# Antibody variants against an FeS cluster biogenesis domain-containing protein

Target, an FeS cluster biogenesis domain-containing protein: MKYLIDAIMDIAKENPDGFTIELSTLLKVEKGFSIAYKETQNCFGVDGLEIVIEHAKRHGNVVGGWLNEDNNLFYFDSVKILEDEREAIRLGIENEQIAIFDLTNLRLIKL

Starting antibody Fv, with heavy (HC) and light (LC) chains each numbered sequentially: VH: QITLKESGPTLVKPTQTLTLTCTVSGFSYRYYTDNWIRQPPGKALEWLGVIDFMDQKAYNAAFMSRLTITKDNSKNQVVLTMNNMDPVDTATYYCARIEYDELLKEKGYWGQGTLVTVSS VL: DIQMTQSPSSLSASVGDRVTITCKASQDIRKKLAWYQQKPGKAPKLLIYDASNRETGVPDRFSGSGYGTDFTFTISSLQPEDIATYFCQQSFKGRSTFGQGTKLEIK

Modelled complex:
Amino acid sequence: MKYLIDAIMDIAKENPDGFTIELSTLLKVEKGFSIAYKETQNCFGVDGLEIVIEHAKRHGNVVGGWLNEDNNLFYFDSVKILEDEREAIRLGIENEQIAIFDLTNLRLIKL
Amino acid sequence: QITLKESGPTLVKPTQTLTLTCTVSGFSYRYYTDNWIRQPPGKALEWLGVIDFMDQKAYNAAFMSRLTITKDNSKNQVVLTMNNMDPVDTATYYCARIEYDELLKEKGYWGQGTLVTVSS
Amino acid sequence: DIQMTQSPSSLSASVGDRVTITCKASQDIRKKLAWYQQKPGKAPKLLIYDASNRETGVPDRFSGSGYGTDFTFTISSLQPEDIATYFCQQSFKGRSTFGQGTKLEIK
């Protein structure tokens, strides 16, 4: 818990445009589709990140961070990584997401 | 181990802009939030907003149209700016820091508070 | 916004009594609830964070419990110096809201 907060905050500082990492290794996830869980929407700061980490450990074991350019806030998300685009779109709609991210092709897929 | 002190006290006329400065002294942990909270006389505490160690900000929705929180790291100061003051904004204003150690234990530090009076 | 409903708004108790104060959140805030003590003319003091964790130096008679939406603050044996107003505060996802407070008086 404690060292994960430190490590993820350091990663966020080094990646102001965003990141997607696997919790067990702290390595970047570079392929697949990233779908945020609705339960961790609007999480920021230490308190928000703690919620994201707890959720991710029980679900996809992957954490994302991203800058919302409309309000300039950096959010954290618990995410699921899927290989199949059709299933990723379905899960994104199920989690009430505006979009999902294609990590392989570095493109946003609006839903 | 740290201390916080708000500037003031301040008398402000209606429609004017309030600027309060919170000066932070002493040693601090790596992770923290700096908060502004106010308390009208005899009433409940009201959270205004936060700025954290990464300069991430959030504001109470009721105030976000006229509220700005910034830091001046060269002076160890957290600054509250609040536009279009009204007599209902008369309150004691506090700055507060919540620190998190490596075990996520919290320590709270509050300034003594500063009275802001909004009156003709 | 997450609303915090604190009850009772005031109460009187005798030295040695067990005192219980509750807060209810308008939505699930997990464990992200703090309890504060504020004595007249003073800044609030953090007593409990994350629902049940005492800050360093807070006496054992103060405790908290709860998860989700329903939270309880207890003073196991009221002391004269515990005259104060008590507030809950949620900090779920980095935003905050205070309860309206409970004024505690000693008979």

Every structure and outcome here reflects how a prediction model saw the interface, and none was measured in a laboratory.

## 1. HC E102Y

HC Glu102, in CDR-H3, only grazed target Lys2 before its mutation to tyrosine. The candidate ranked lower than the starting design, which remained the incumbent. It could not be placed reliably on the target, so no contacts explained the result.

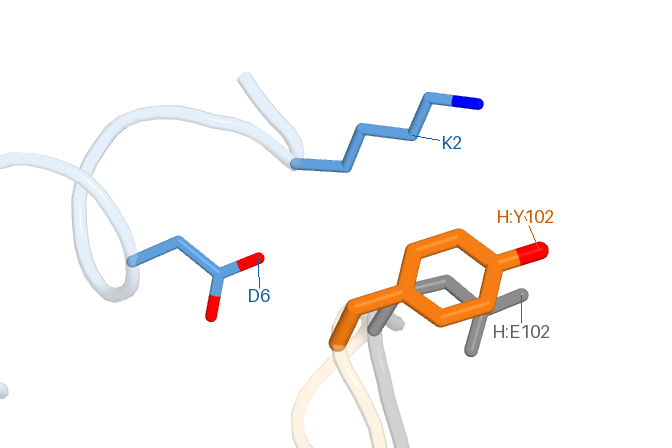
HC E102Y near target Lys2 and Asp6, with the old side chain gray, the new one orange and target residues blue. In every panel, a dashed line is a polar contact in that particular model; the description keeps to bonds found in a majority of the models.

## 2. LC R30N

Asparagine replaced LC Arg30, a CDR-L1 residue lying near the similarly charged target Arg58. The mutation was predicted to diminish binding and was dropped. Removing an apparent repulsion might have been expected to help, and the uncertain model did not show why it failed to.

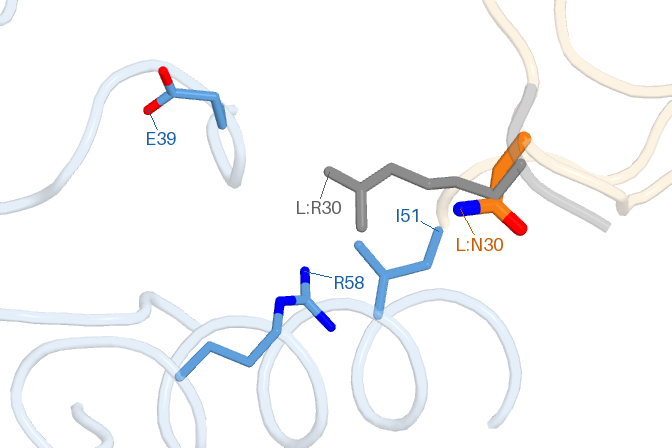
LC R30N with target Glu39, Ile51 and Arg58.

## 3. LC K31R

LC Lys31, in CDR-L1, formed salt bridges with target Glu50 and Glu54. With arginine there, the modelled interaction got weaker, and lysine stayed. No dependable structure emerged, but since the charge was conserved, side-chain shape may have mattered.

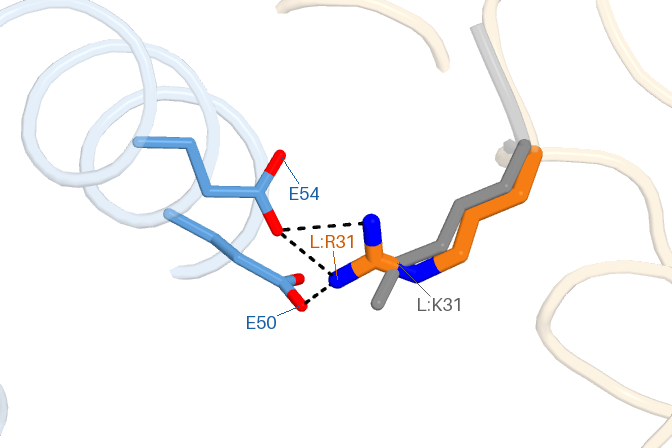
LC K31R beside target Glu50 and Glu54.

## 4. HC F53W+E99D+L103D

HC Phe53, in CDR-H2, rested against target Met9. In CDR-H3, HC Glu99 had no consistent target partner, while HC Leu103 lay against target Lys2. Mutating all three gave a candidate that ranked higher and became the incumbent.

HC Trp53 touched target Lys13 as well as Met9, whereas neither aspartate held a steady contact. Elsewhere, HC Tyr31 reached target Val46 and HC Leu104 reached target Lys2, though LC Ser91 lost its hydrogen bond to target Asp47. The larger ring may have buried more surface, but no single mutation could be credited.

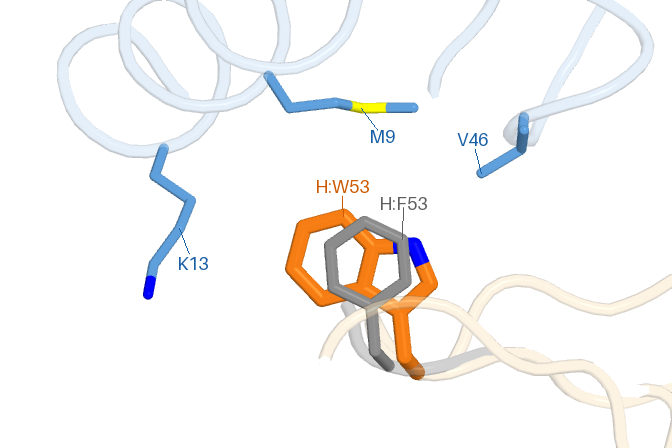
HC F53W among target Met9, Lys13 and Val46.

## 5. HC Y31G + LC K31Y+F92M

HC Tyr31, in CDR-H1, contacted target Ile5, Met9 and Val46 and hydrogen-bonded to target Asp6. LC Lys31 paired with target Glu50, and LC Phe92, in CDR-L3, leaned on target Ile51. Replacing them with glycine, tyrosine and methionine was predicted to diminish binding sharply, and the incumbent stood.

The candidate had no trustworthy binding mode. Losing an aromatic anchor along with a salt bridge was a plausible cause, although the mutations' effects could not be separated.

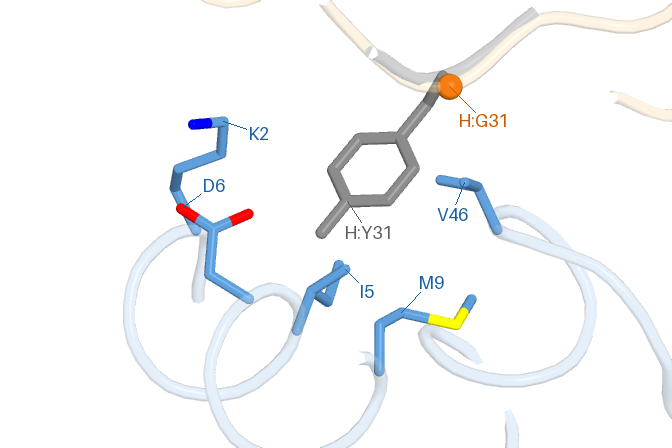
HC Y31G with target Ile5, Asp6, Met9 and Val46.

## 6. HC E106K

HC Glu106, in CDR-H3, held its negative charge close to target Asp47. Switching to lysine strengthened the modelled interaction, and the mutation was carried forward.

HC Lys106 formed a salt bridge with that aspartate. Turning repulsion into attraction probably explained the gain, even though the acidic LC Asp50 now also lay near target Asp47.

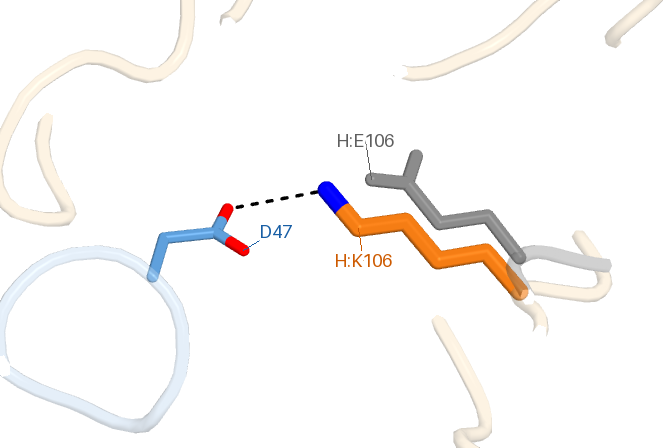
HC E106K next to target Asp47.

## 7. HC Y100F + LC S91T+R95E

HC Tyr100, in CDR-H3, sat against target Val46 and hydrogen-bonded to target Asp47. In the incumbent's CDR-L3, LC Ser91 again bonded to that aspartate, and LC Arg95 to the backbone of target Asn42. The triple mutation left the ranking essentially unchanged and was not adopted.

HC Phe100 still touched target Val46, LC Thr91 only brushed target Asp47, and LC Glu95 met target Phe44. Either the lost hydrogen bonds contributed little, or the new packing offset them.

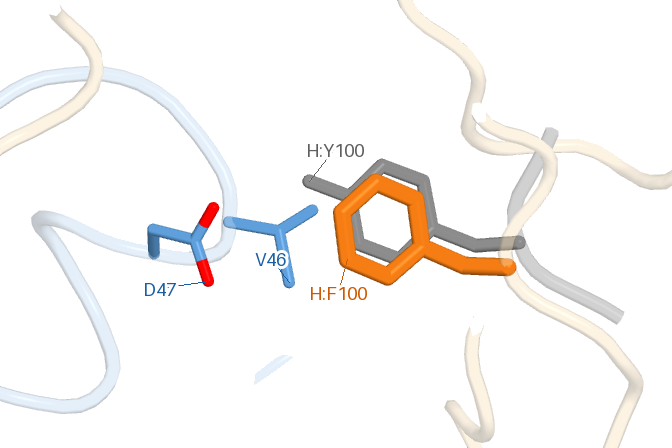
HC Y100F with target Val46 and Asp47.

## 8. HC Y31F

This mutation removed just the hydroxyl of HC Tyr31, which hydrogen-bonded to target Asp6 and nestled among target Ile5, Asp6, Met9 and Val46. The candidate ranked lower, so tyrosine was retained.

Phenylalanine kept only the packing against target Asp6 and Met9. The hydroxyl likely supplied a useful bond and also helped seat the ring on the hydrophobic patch.

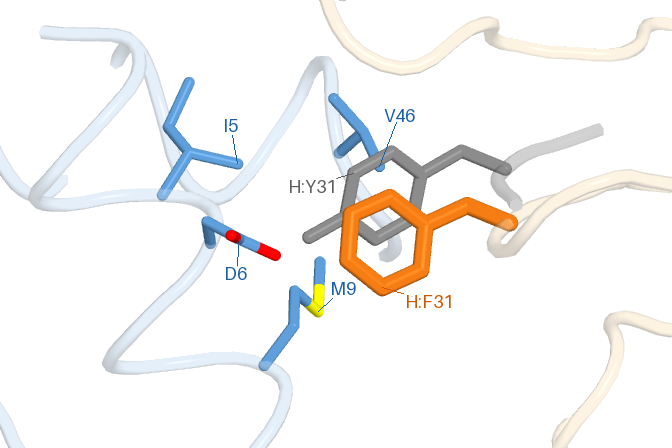
HC Y31F among target Ile5, Asp6, Met9 and Val46.

## 9. HC Y100H

Histidine took the place of HC Tyr100, the partner of target Val46 and Asp47. The modelled interaction became much weaker, leaving the incumbent in place. The candidate's position was uncertain, but a smaller, more polar ring may have covered the valine poorly.

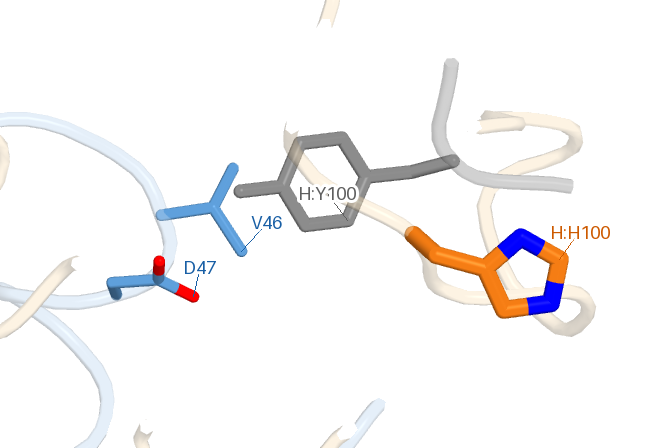
HC Y100H beside target Val46 and Asp47.

## 10. LC G94T

LC Gly94, in CDR-L3, made only glancing contact with target Phe44, Asp47 and Gly48. The threonine candidate ranked far lower and was discarded.

No reliable complex was predicted. Glycine fits tight spaces and adopts backbone angles that a branched residue resists, so threonine may have crowded the interface or distorted the loop.

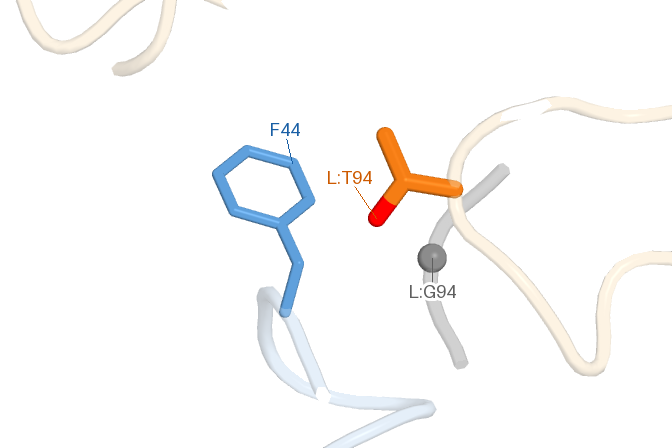
LC G94T near target Phe44.

## 11. HC D103I

HC Asp103, which scarcely reached target Lys2, became isoleucine. Predicted binding diminished greatly, and aspartate was kept.

The model was too uncertain to show why. Aspartate might have offered longer-range attraction to the lysine, or supported a CDR-H3 shape that isoleucine disfavored.

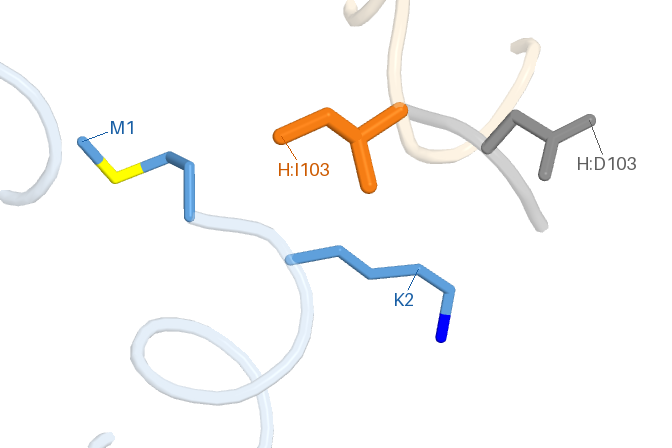
HC D103I with target Met1 and Lys2.

## 12. HC Y100T

Here threonine replaced HC Tyr100, with its packing on target Val46 and its bond to target Asp47. The candidate ranked far below the incumbent and was set aside. Its contacts could not be assigned, but threonine, despite having a hydroxyl, was probably too short to stand in for the ring.

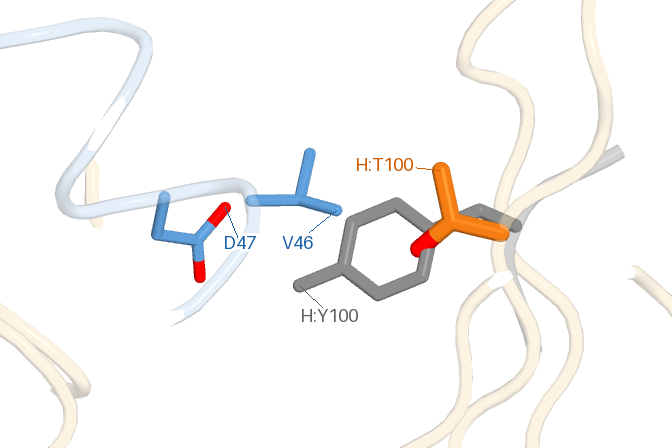
HC Y100T near target Val46 and Asp47.

## 13. HC R30L

HC Arg30, in CDR-H1, formed a salt bridge with target Asp10. Mutation to leucine left predicted binding about level, so the incumbent kept arginine. Leucine found no lasting target contact, which suggested that this salt bridge was dispensable.

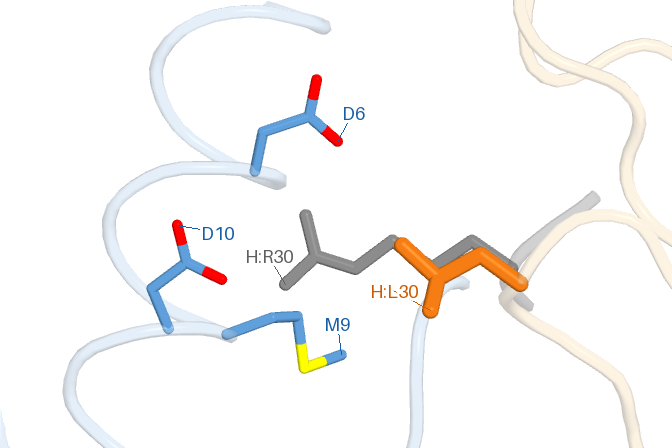
HC R30L with target Asp6, Met9 and Asp10.

## 14. HC R30S

The same HC Arg30, paired with target Asp10, was next changed to serine. This candidate ranked lower and was not retained.

Like leucine, serine made no consistent target contact, so the lost salt bridge alone could not explain the difference. A larger side chain may have helped support the loop.

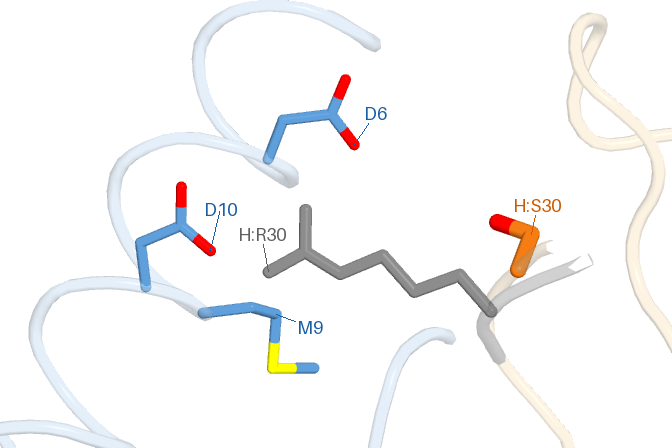
HC R30S beside target Asp6, Met9 and Asp10.

## 15. HC Q56N

HC Gln56, in CDR-H2, lay against target Phe44 and Phe74 and hydrogen-bonded to the latter's backbone. Shortening it to asparagine was predicted to boost binding substantially, and this candidate took over as incumbent.

HC Asn56 preserved the backbone bond while contacting target Phe44 and Leu73, and HC Trp53 gained contact with target Gly45. The shorter amide perhaps let the loop settle more snugly against the target's strand.

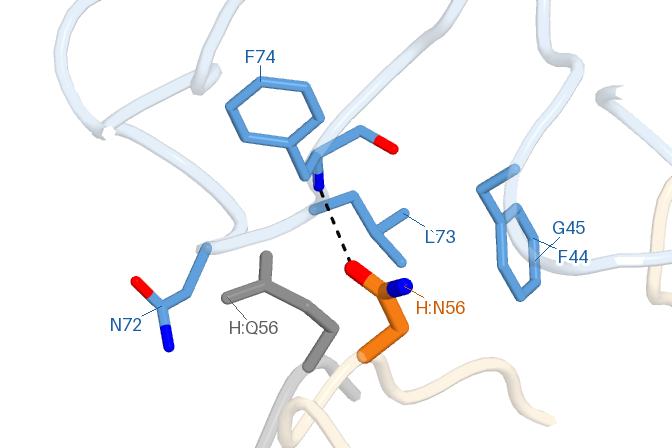
HC Q56N with target Phe44, Gly45, Leu73 and Phe74.

## 16. HC E102Y

In the incumbent, HC Glu102 now made a backbone hydrogen bond with target Lys2. With tyrosine in this setting, the modelled interaction got far weaker, and glutamate stayed.

HC Tyr102 touched target Met1, Lys2, Ile5 and Val46 and hydrogen-bonded to target Glu50, but the binder shifted. HC Tyr31 traded its bond to target Asp6 for one to Asp10 and left target Val46, while HC Trp53 left target Gly45. The new contacts apparently came at the expense of a better overall arrangement.

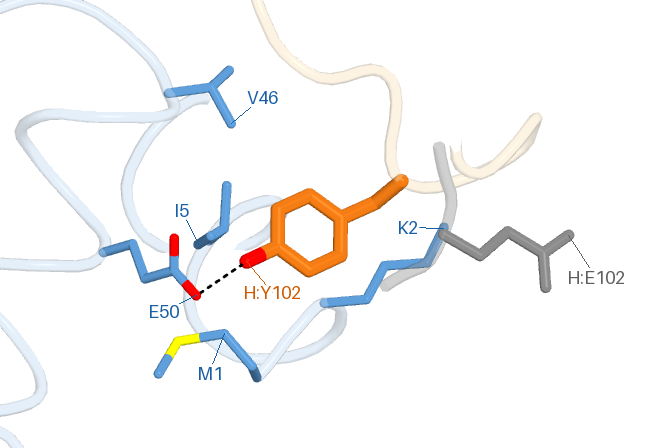
HC E102Y among target Met1, Lys2, Ile5, Val46 and Glu50.

## 17. LC K32F

LC Lys32, in CDR-L1, pressed against target Asp47 and Ile51 and formed salt bridges with target Asp47 and Glu50. The phenylalanine candidate ranked higher and became the incumbent.

The ring kept the packing without the salt bridges, and an unfavorable approach of LC Asp50 to target Glu50 disappeared. An aromatic face may have suited the isoleucine better, with HC Lys106 still providing a countercharge for target Asp47.

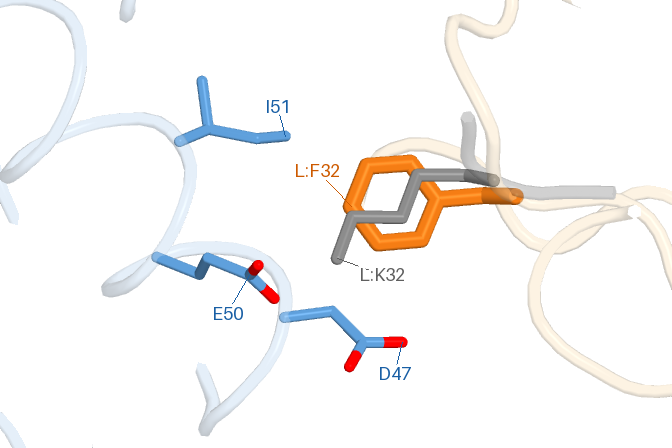
LC K32F beside target Asp47, Glu50 and Ile51.

## 18. HC Y100W

Tryptophan was substituted for HC Tyr100, which still contacted target Val46 and bonded to target Asp47. The mutation was predicted to diminish binding markedly and was rejected.

HC Trp100 reached the valine but lacked the hydrogen bond, while LC Arg30 gained a salt bridge with target Glu54. Phenylalanine had lost the same bond without a net penalty, albeit alongside other mutations, so excess bulk seemed the likelier cause.

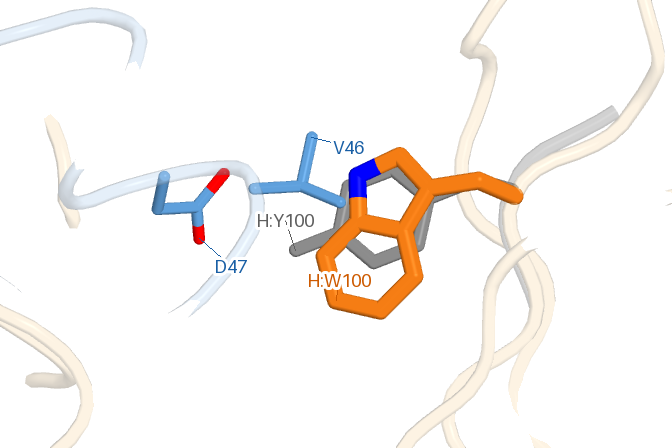
HC Y100W with target Val46 and Asp47.

## What the predictions favored

Candidate 17 was the best overall. It carried HC F53W+Q56N+E99D+L103D+E106K and LC K32F, ranked far higher than the start, and had a confidently predicted interface.

Final sequence: VH: QITLKESGPTLVKPTQTLTLTCTVSGFSYRYYTDNWIRQPPGKALEWLGVIDWMDNKAYNAAFMSRLTITKDNSKNQVVLTMNNMDPVDTATYYCARIDYDEDLKKKGYWGQGTLVTVSS VL: DIQMTQSPSSLSASVGDRVTITCKASQDIRKFLAWYQQKPGKAPKLLIYDASNRETGVPDRFSGSGYGTDFTFTISSLQPEDIATYFCQQSFKGRSTFGQGTKLEIK

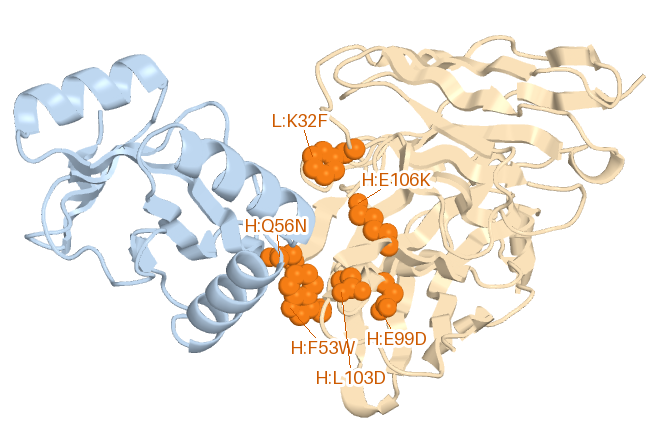
The whole final complex, with the target pale blue, the binder pale orange and side chains that differ from the start as orange spheres.

The predictions favored aromatic side chains over the target's hydrophobic surface. HC Tyr31 and Trp53 covered the patch around target Met9 and Val46, with the tyrosine's hydroxyl bonding to target Asp6. HC Tyr100 also met target Val46, and LC Phe32 and Phe92 lay against target Ile51.

Among polar contacts, the models preferred a short amide at HC 56, bonded to the backbone of target Phe74, and lysines at HC 106 and LC 31, facing target Asp47 and Glu50 respectively. LC Lys93 bonded to the backbone of target Glu39 and Gln41 but was never varied. Salt bridges were not equally valuable, since HC Arg30 and LC Lys32 could each give way to a hydrophobic residue without predicted loss.

The predictions argued against an acid at HC 106, against histidine, threonine or tryptophan at HC 100, and against serine at HC 30 or asparagine at LC 30. They also favored keeping glycine at LC 94 and acids at HC 102 and 103, where contact with the target was sparse but bulkier or more hydrophobic replacements ranked lower.